Fitting a helical minibinder to a rubredoxin-like domain

A surface that mixes hydrophobic and charged side chains, many of them on loops, poses a chemical problem: a binder must cover the greasy groups without stranding the polar ones away from water. The target here, a rubredoxin-like domain-containing protein from Planctomycetota, presented such a surface. All structures and binding effects described below were computed, and none was measured.

Target sequence: MTSWKCSSCGYQYDAKEPDEKCPSCGKECEFVDVTNYVPKMDRTGRECKCEICGTEVRITQEGGGFLKCCDQLMVLK

Starting binder, 90 residues: SRRRRRLVAELERMVRELMRMLKDRSMSDSQKRQRVRQILRRLREIMREMGVSEEMMNFYRALERMLRQGNNIEFIIINTIMLAQFIIHP

Folding the sequences together gives this model.
């Protein structure tokens, strides 16, 4: 089962093959396979904390990565 | 509410377990996938009960799909932690 996203309006649905026209907007659009896509969650301005040593950081710009301190993921405050 | 606080406490426990799993060399890939599958099923129930956004549900669906397709388990675990943390700290 593959997940498809309409390149014109962003509508997503699951099907073996994409429709010729988008079920939502009706356009003959190119559908992009987004089966492996994980939408980003914007952490800009959020603080993270290391539960081992207490180090705190603020994310000033979202880059999509993950933060580690003391060999483990930092947690959102 | 007491119900919301209970669900948040359960999410916090899930996060701690997932973080331990990332470092657990004694668990096989298959064992981690099995446990993550159980965690994701419970997470879906919590998300439905709390009434999270459609964006969060789409994130959840992507994780479930990735697990079914055999994608990298560490990536799935890390993003499951991130989803749970956003539910805890919206």
């Amino acid at each position: 089962m593959t997940s498809w996203k309409c390149s014109s309006c962003g509508y997503q649905y699951d099907a073996k093959e994409p429709d010729e026209k988008c079920p939502s907007c009706g356009k003959e659009c190119e559908f992009v396979d987004v089966t492996n896509y994980v939408p980003k969650m914007d952490r800009t301005g959020r603080e993270c904390k290391c539960e081992i040593c207490g180090t705190e950081v603020r994310i000033t710009q979202e880059g999509g990565g993950f933060l580690k301190c003391c060999d483990q993921l930092m947690v959102l405050k | 509410s007491r119900r919301r606080r209970r669900l948040v406490a359960e999410l916090e426990r899930m996060v701690r377990e997932l973080m331990r799993m990332l470092k657990d060399r004694s668990m096989s890939d298959s064992q981690k996938r099995q446990r993550v599958r159980q965690i994701l099923r419970r997470l879906r129930e919590i998300m439905r009960e709390m009434g999270v956004s459609e964006e969060m549900m789409n994130f959840y669906r992507a994780l479930e799909r990735m697990l079914r397709q055999g994608n990298n388990i560490e990536f799935i675990i890390i993003n499951t932690i991130m989803l749970a943390q956003f539910i805890i700290h919206p």

In the starting design, the first lead, Met19 and Leu22 of helix 1 rested on target Leu73. Helix 3 lay along the target loop bearing Tyr37, Pro39 and Met41, while helix 4 reached target Phe66, Arg43 and Leu76. Each mutant was made from the current lead and compared with it.

Phenylalanine in place of Leu63, together with isoleucine in place of Leu83, was predicted to be tolerated, leaving the lead unchanged. Neither leucine had engaged the target much, whereas Phe63 met target Pro39 and Ile83 met target Met41. Binder Gln69 also gained a hydrogen bond to target Ser3, yet the added contacts brought no clear benefit.

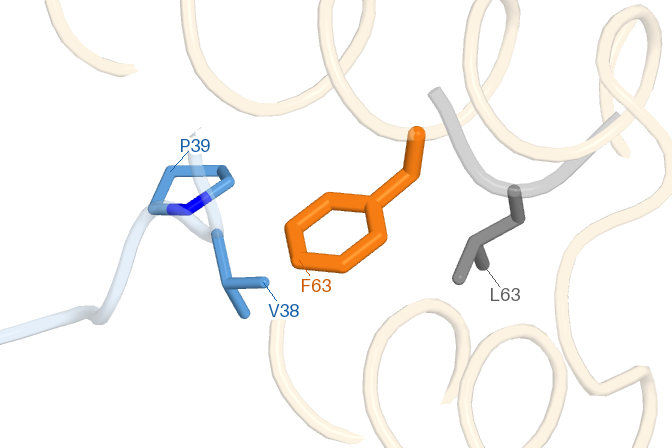
Phenylalanine (orange) in place of Leu63 (gray), with target Val38 and Pro39 (blue). The close-ups each come from a single predicted structure, whose polar contacts are dashed; the text goes by what most predictions agree on, which may be fewer bonds.

Histidine in place of Met19 gave a poorer predicted binder and was dropped. The methionine had lain against target Leu73 and Val75, and the mutant could not be placed reliably. A polar ring probably suited this aliphatic patch less well than a flexible, nonpolar chain.

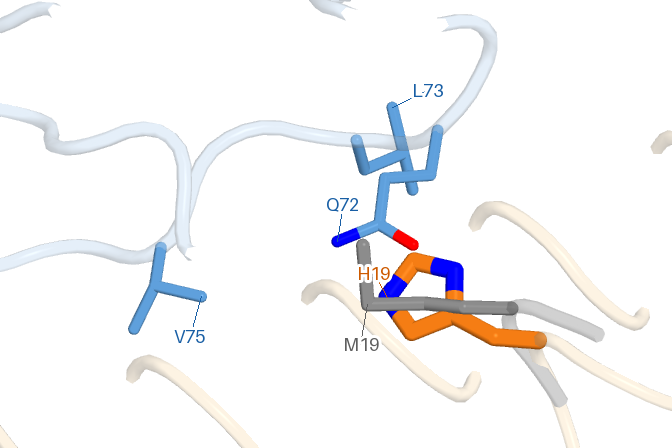
Histidine in place of Met19, with target Gln72, Leu73 and Val75.

With alanine in place of Leu7 and arginine in place of Gln69, the modelled interface deteriorated, and neither was kept. Leu7 had made no consistent target contact, and Gln69 had only grazed target Thr35. The mutant's position was uncertain, and such sparse contacts did not explain the loss.

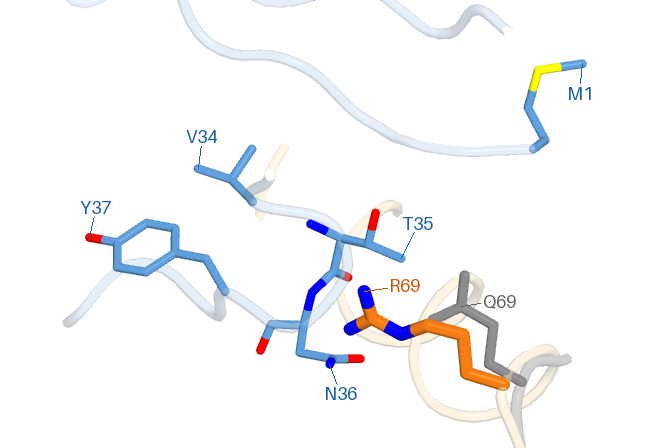
Arginine in place of Gln69, overlaid on the earlier pose, with target Val34, Thr35, Asn36 and Tyr37.

Valine in place of Phe86 was predicted to be damaging and was discarded. The ring on helix 4 had spanned target Met41, Arg43 and Leu76, and without it no dependable binding arrangement emerged. Valine was presumably too short to bridge these side chains.

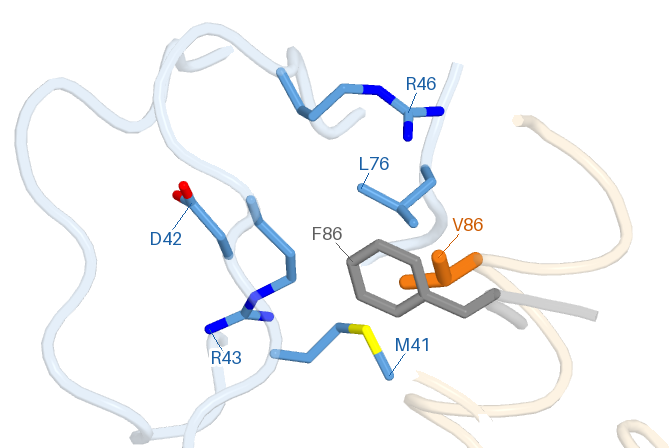
Valine in place of Phe86, with target Met41, Arg43 and Leu76.

Glutamate in place of Asn79 made a far better predicted binder, which became the current lead. The asparagine on helix 4 had lacked a steady partner, but glutamate lay against target Lys5 and formed a hydrogen bond to target Tyr37. Its extra reach, and a negative charge near lysine, plausibly helped. The binder also shifted, bringing its Glu55, Phe59 and Met66 against target Lys40, Tyr37 and Val32, respectively. Binder Phe59 left target Pro39, and binder Arg65 lost its hydrogen bond to the backbone of target Thr35.

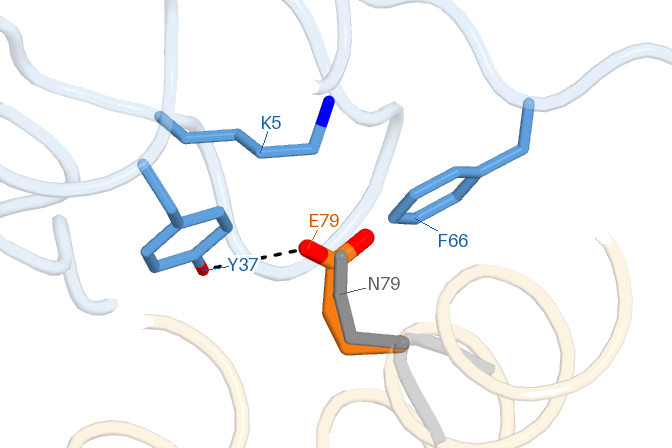
Glutamate in place of Asn79, with the old binder overlaid on the new pose beside target Lys5, Tyr37 and Phe66.

Leucine in place of Phe86 caused the modelled interface to deteriorate, so phenylalanine stayed. Leucine still touched target Met41 and Leu76 but missed Arg43, and binder Glu55 parted from target Lys40. Taken with the valine result, this suggested that hydrophobicity alone was insufficient and that the broad ring mattered.

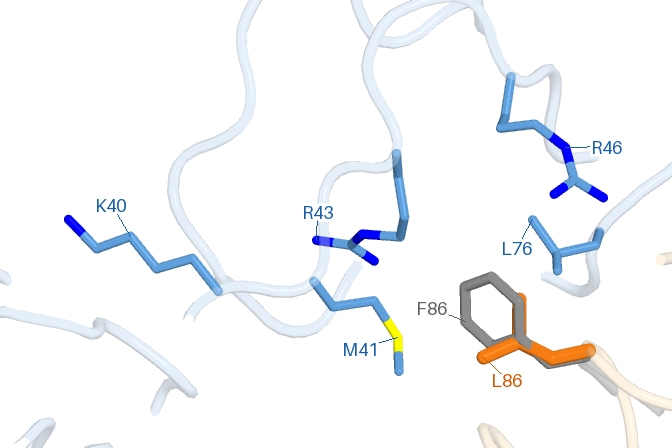
Leucine in place of Phe86, with target Lys40, Met41, Arg43 and Leu76.

Valine in place of Phe59 was predicted to be advantageous and joined Glu79 in the current lead. The smaller side chain on helix 3 kept the ring's contacts with target Tyr37 and Met41. Binder Glu79 now also nestled against target Tyr37, and binder Phe86 reached target Asp42. Removing bulk may have let helix 4 settle more closely.

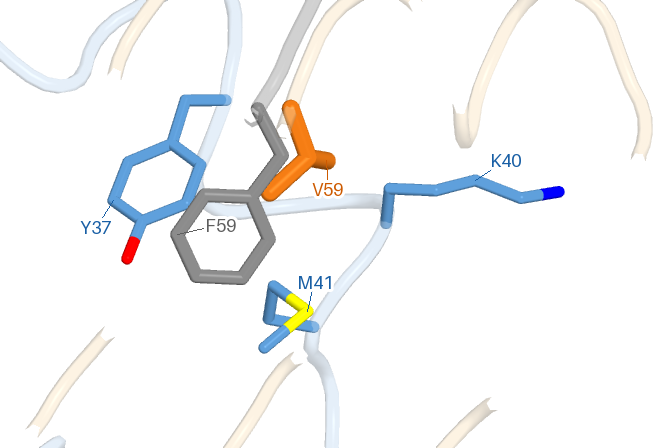
Valine in place of Phe59, with target Tyr37, Lys40 and Met41.

The mutant with isoleucine in place of Met82 was a poorer predicted binder and was set aside. This helix 4 position exchanged target Arg43 for Met41, while binder Glu79 and Phe86 lost touch with target Lys5 and Asp42, respectively. Branching close to the backbone may have disturbed the seating of the helix.

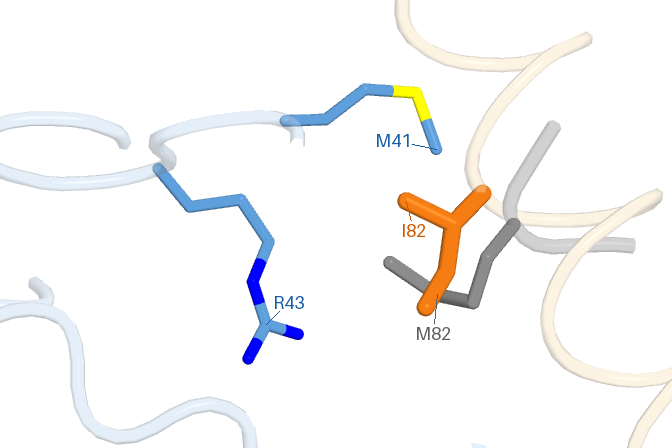
Isoleucine in place of Met82, with target Met41 and Arg43.

Valine in place of Ile81 left the modelled interface about as good as before and was not carried forward. Either side chain reached target Leu73 from helix 4, so the extra carbon seemed dispensable, although binder Glu79 no longer lay as closely against target Tyr37.

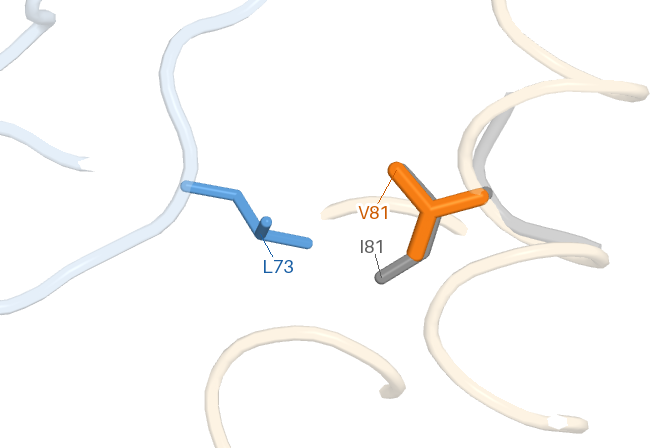
Valine in place of Ile81, with target Leu73.

Aspartate in place of Met56, combined with glycine in place of Glu79, was predicted to be severely damaging and was rejected. The mutant had no reliable placement. Met56 had merely brushed target Lys40, whereas Glu79 had engaged target Lys5 and Tyr37. Glycine removed that side chain and tends to destabilize helices, making it a plausible cause, but the two effects could not be separated.

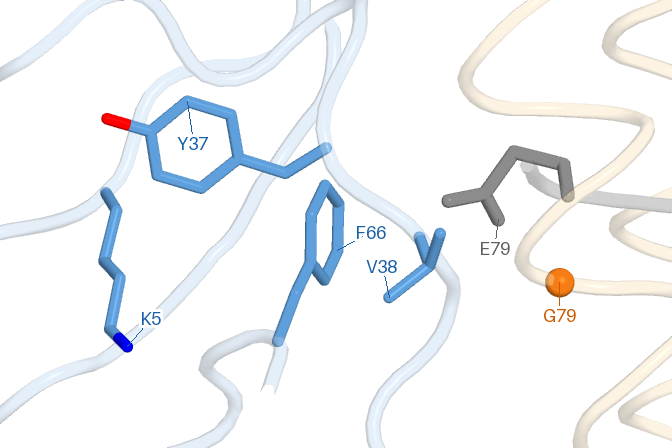
Glycine in place of Glu79, with target Lys5, Tyr37, Val38 and Phe66.

Glutamine in place of Met82 was predicted to be tolerated, without displacing the current lead. Methionine had rested on target Arg43, while glutamine only skimmed target Met41 and Arg43. Since isoleucine had fared worse, a flexible chain unbranched near the backbone appeared more important here than hydrophobicity.

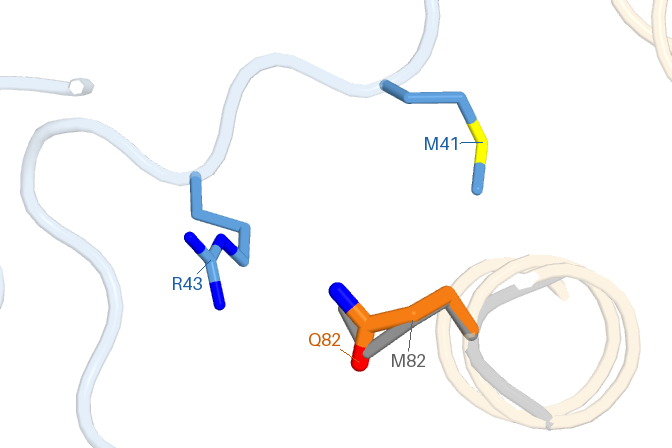
Glutamine in place of Met82, with target Met41 and Arg43.

Phenylalanine in place of Glu79 produced a far poorer predicted binder, and glutamate was retained. The new residue touched target Lys5, Val34, Tyr37 and Phe66, and its backbone formed a hydrogen bond to that tyrosine. However, binder Asn71 and Asn72 lost contacts with target Glu30. Wider hydrophobic contact apparently could not substitute for the carboxylate, and the ring may have displaced the binder's neighbouring loop.

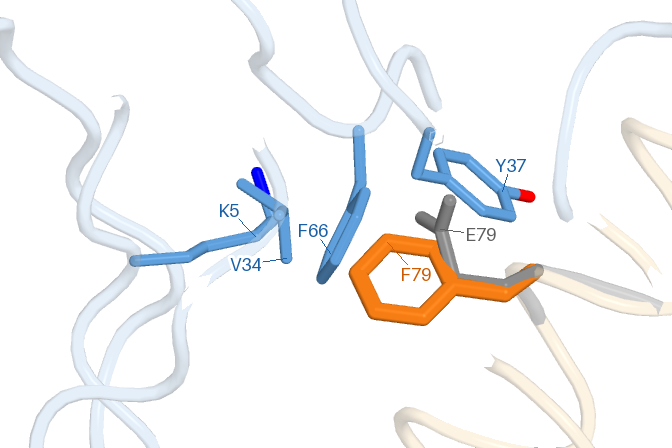
Phenylalanine in place of Glu79, with target Lys5, Val34, Tyr37 and Phe66.

With glutamine in place of Met66, the modelled interface deteriorated, and the current lead stood. Methionine on helix 3 had covered target Val32, which glutamine barely reached. Binder Asn72 gained contacts with target Glu30 as binder Asn71 lost them, and binder Val59 left target Tyr37. An amide was probably a poorer partner for this nonpolar spot.

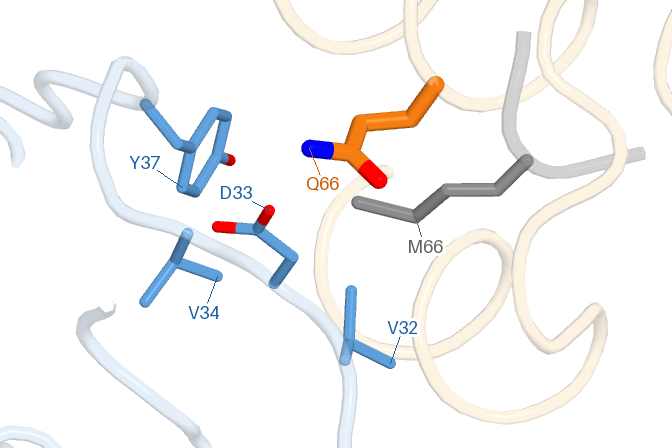
Glutamine in place of Met66, with target Val32, Asp33, Val34 and Tyr37.

Phenylalanine in place of Ser53 and valine in place of His89 were together predicted to be severely damaging, and both were dropped. Loop position 53 had no steady target contact in either form. Val89 kept the backbone hydrogen bond to target Arg46, but lost histidine's packing against target Leu76 and Lys77 and its hydrogen bond to the Leu76 backbone. These losses may have outweighed a new salt bridge between binder Glu79 and target Lys5, though an effect of Phe53 could not be excluded.

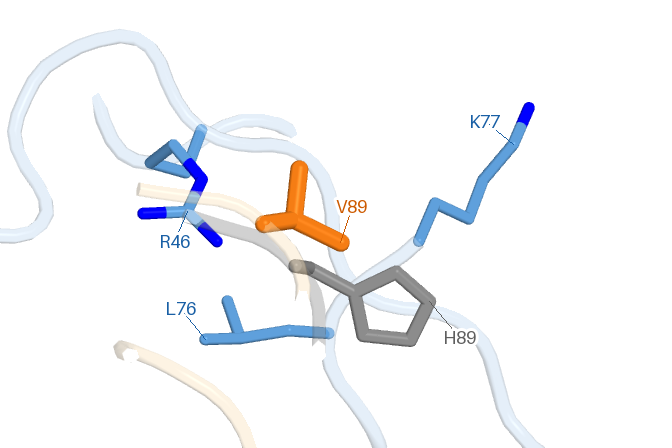
Valine in place of His89, with target Arg46, Leu76 and Lys77.

With aspartate in place of Glu55 and alanine in place of Asn71, the modelled interface improved, and both entered the current lead. The shorter acid on helix 3 stayed against target Lys40. Ala71, in a loop, gave up asparagine's contacts with target Glu30 and only grazed target Val32, while binder Asn72 now bonded to that glutamate through its side chain instead of its backbone. Binder Met56 gained target Met41, binder Val59 moved from target Tyr37 to Pro39, and binder Met66 left target Val32. The benefit may have come from this resettling, and neither replacement could be credited alone.

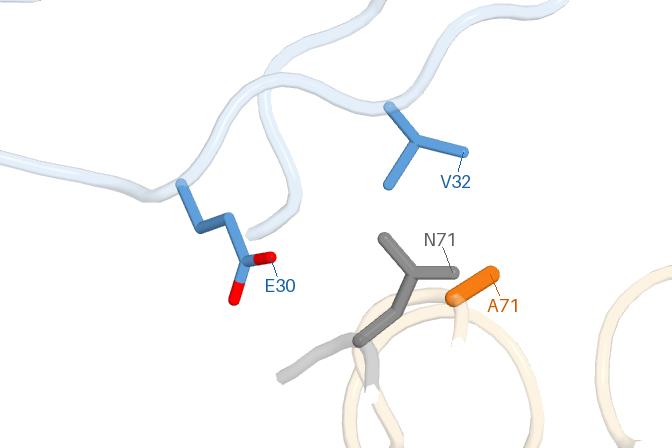
Alanine in place of Asn71, with target Glu30 and Val32.

Tryptophan in place of His89 yielded a poorer predicted binder and was not adopted. It preserved the backbone hydrogen bond to target Arg46 and contact with target Lys77, but lost packing against target Leu76 and the hydrogen bonds to the Leu76 and Lys77 backbones. Binder Phe86 also left target Leu76, although binder Glu79 again gained a salt bridge to target Lys5. As with valine, the result suggested that histidine's compact, polar ring fitted this stretch of backbone.

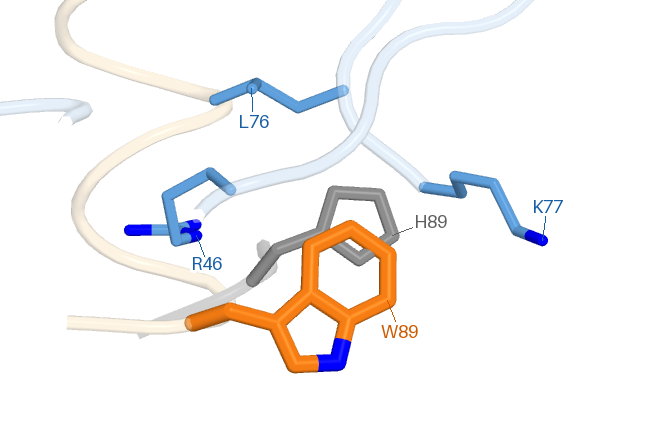
Tryptophan in place of His89, with target Arg46, Leu76 and Lys77.

The best design overall carried Asp55, Val59, Ala71 and Glu79. It was a far better predicted binder than the starting design, with a confidently modelled interface.

Final sequence: SRRRRRLVAELERMVRELMRMLKDRSMSDSQKRQRVRQILRRLREIMREMGVSEDMMNVYRALERMLRQGANIEFIIIETIMLAQFIIHP

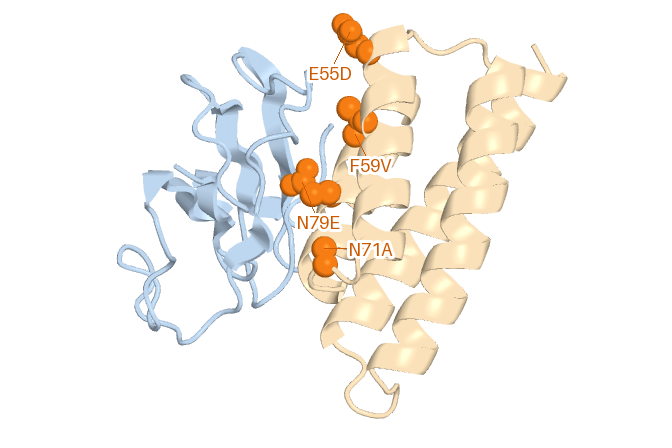
The final complex, with the target in pale blue, the binder in pale orange and side chains differing from the start as orange spheres.

The predictions favored a binder anchored by helix 4. Glutamate at position 79, hydrogen-bonded to target Tyr37 near Lys5, gave the largest gain. Nearby, binder Phe75 and Ile78 covered the hydrophobic surface around target Phe66, though neither was varied. Phenylalanine was preferred at 86, across target Met41, Arg43 and Leu76, and histidine at 89, against the backbone of target Leu76 and Lys77. Supporting positions favored nonpolar methionine at 19 and 66, compact valine at 59, a flexible methionine or glutamine at 82, and Asp55 with Ala71 as a pair.

The predictions argued against polar replacements at 19 and 66, smaller aliphatic groups at 86, branching near the backbone at 82, and bulky aromatic rings at 79 and 89. Added contacts alone did not make a better predicted binder; the shape and polarity of each side chain appeared to matter more.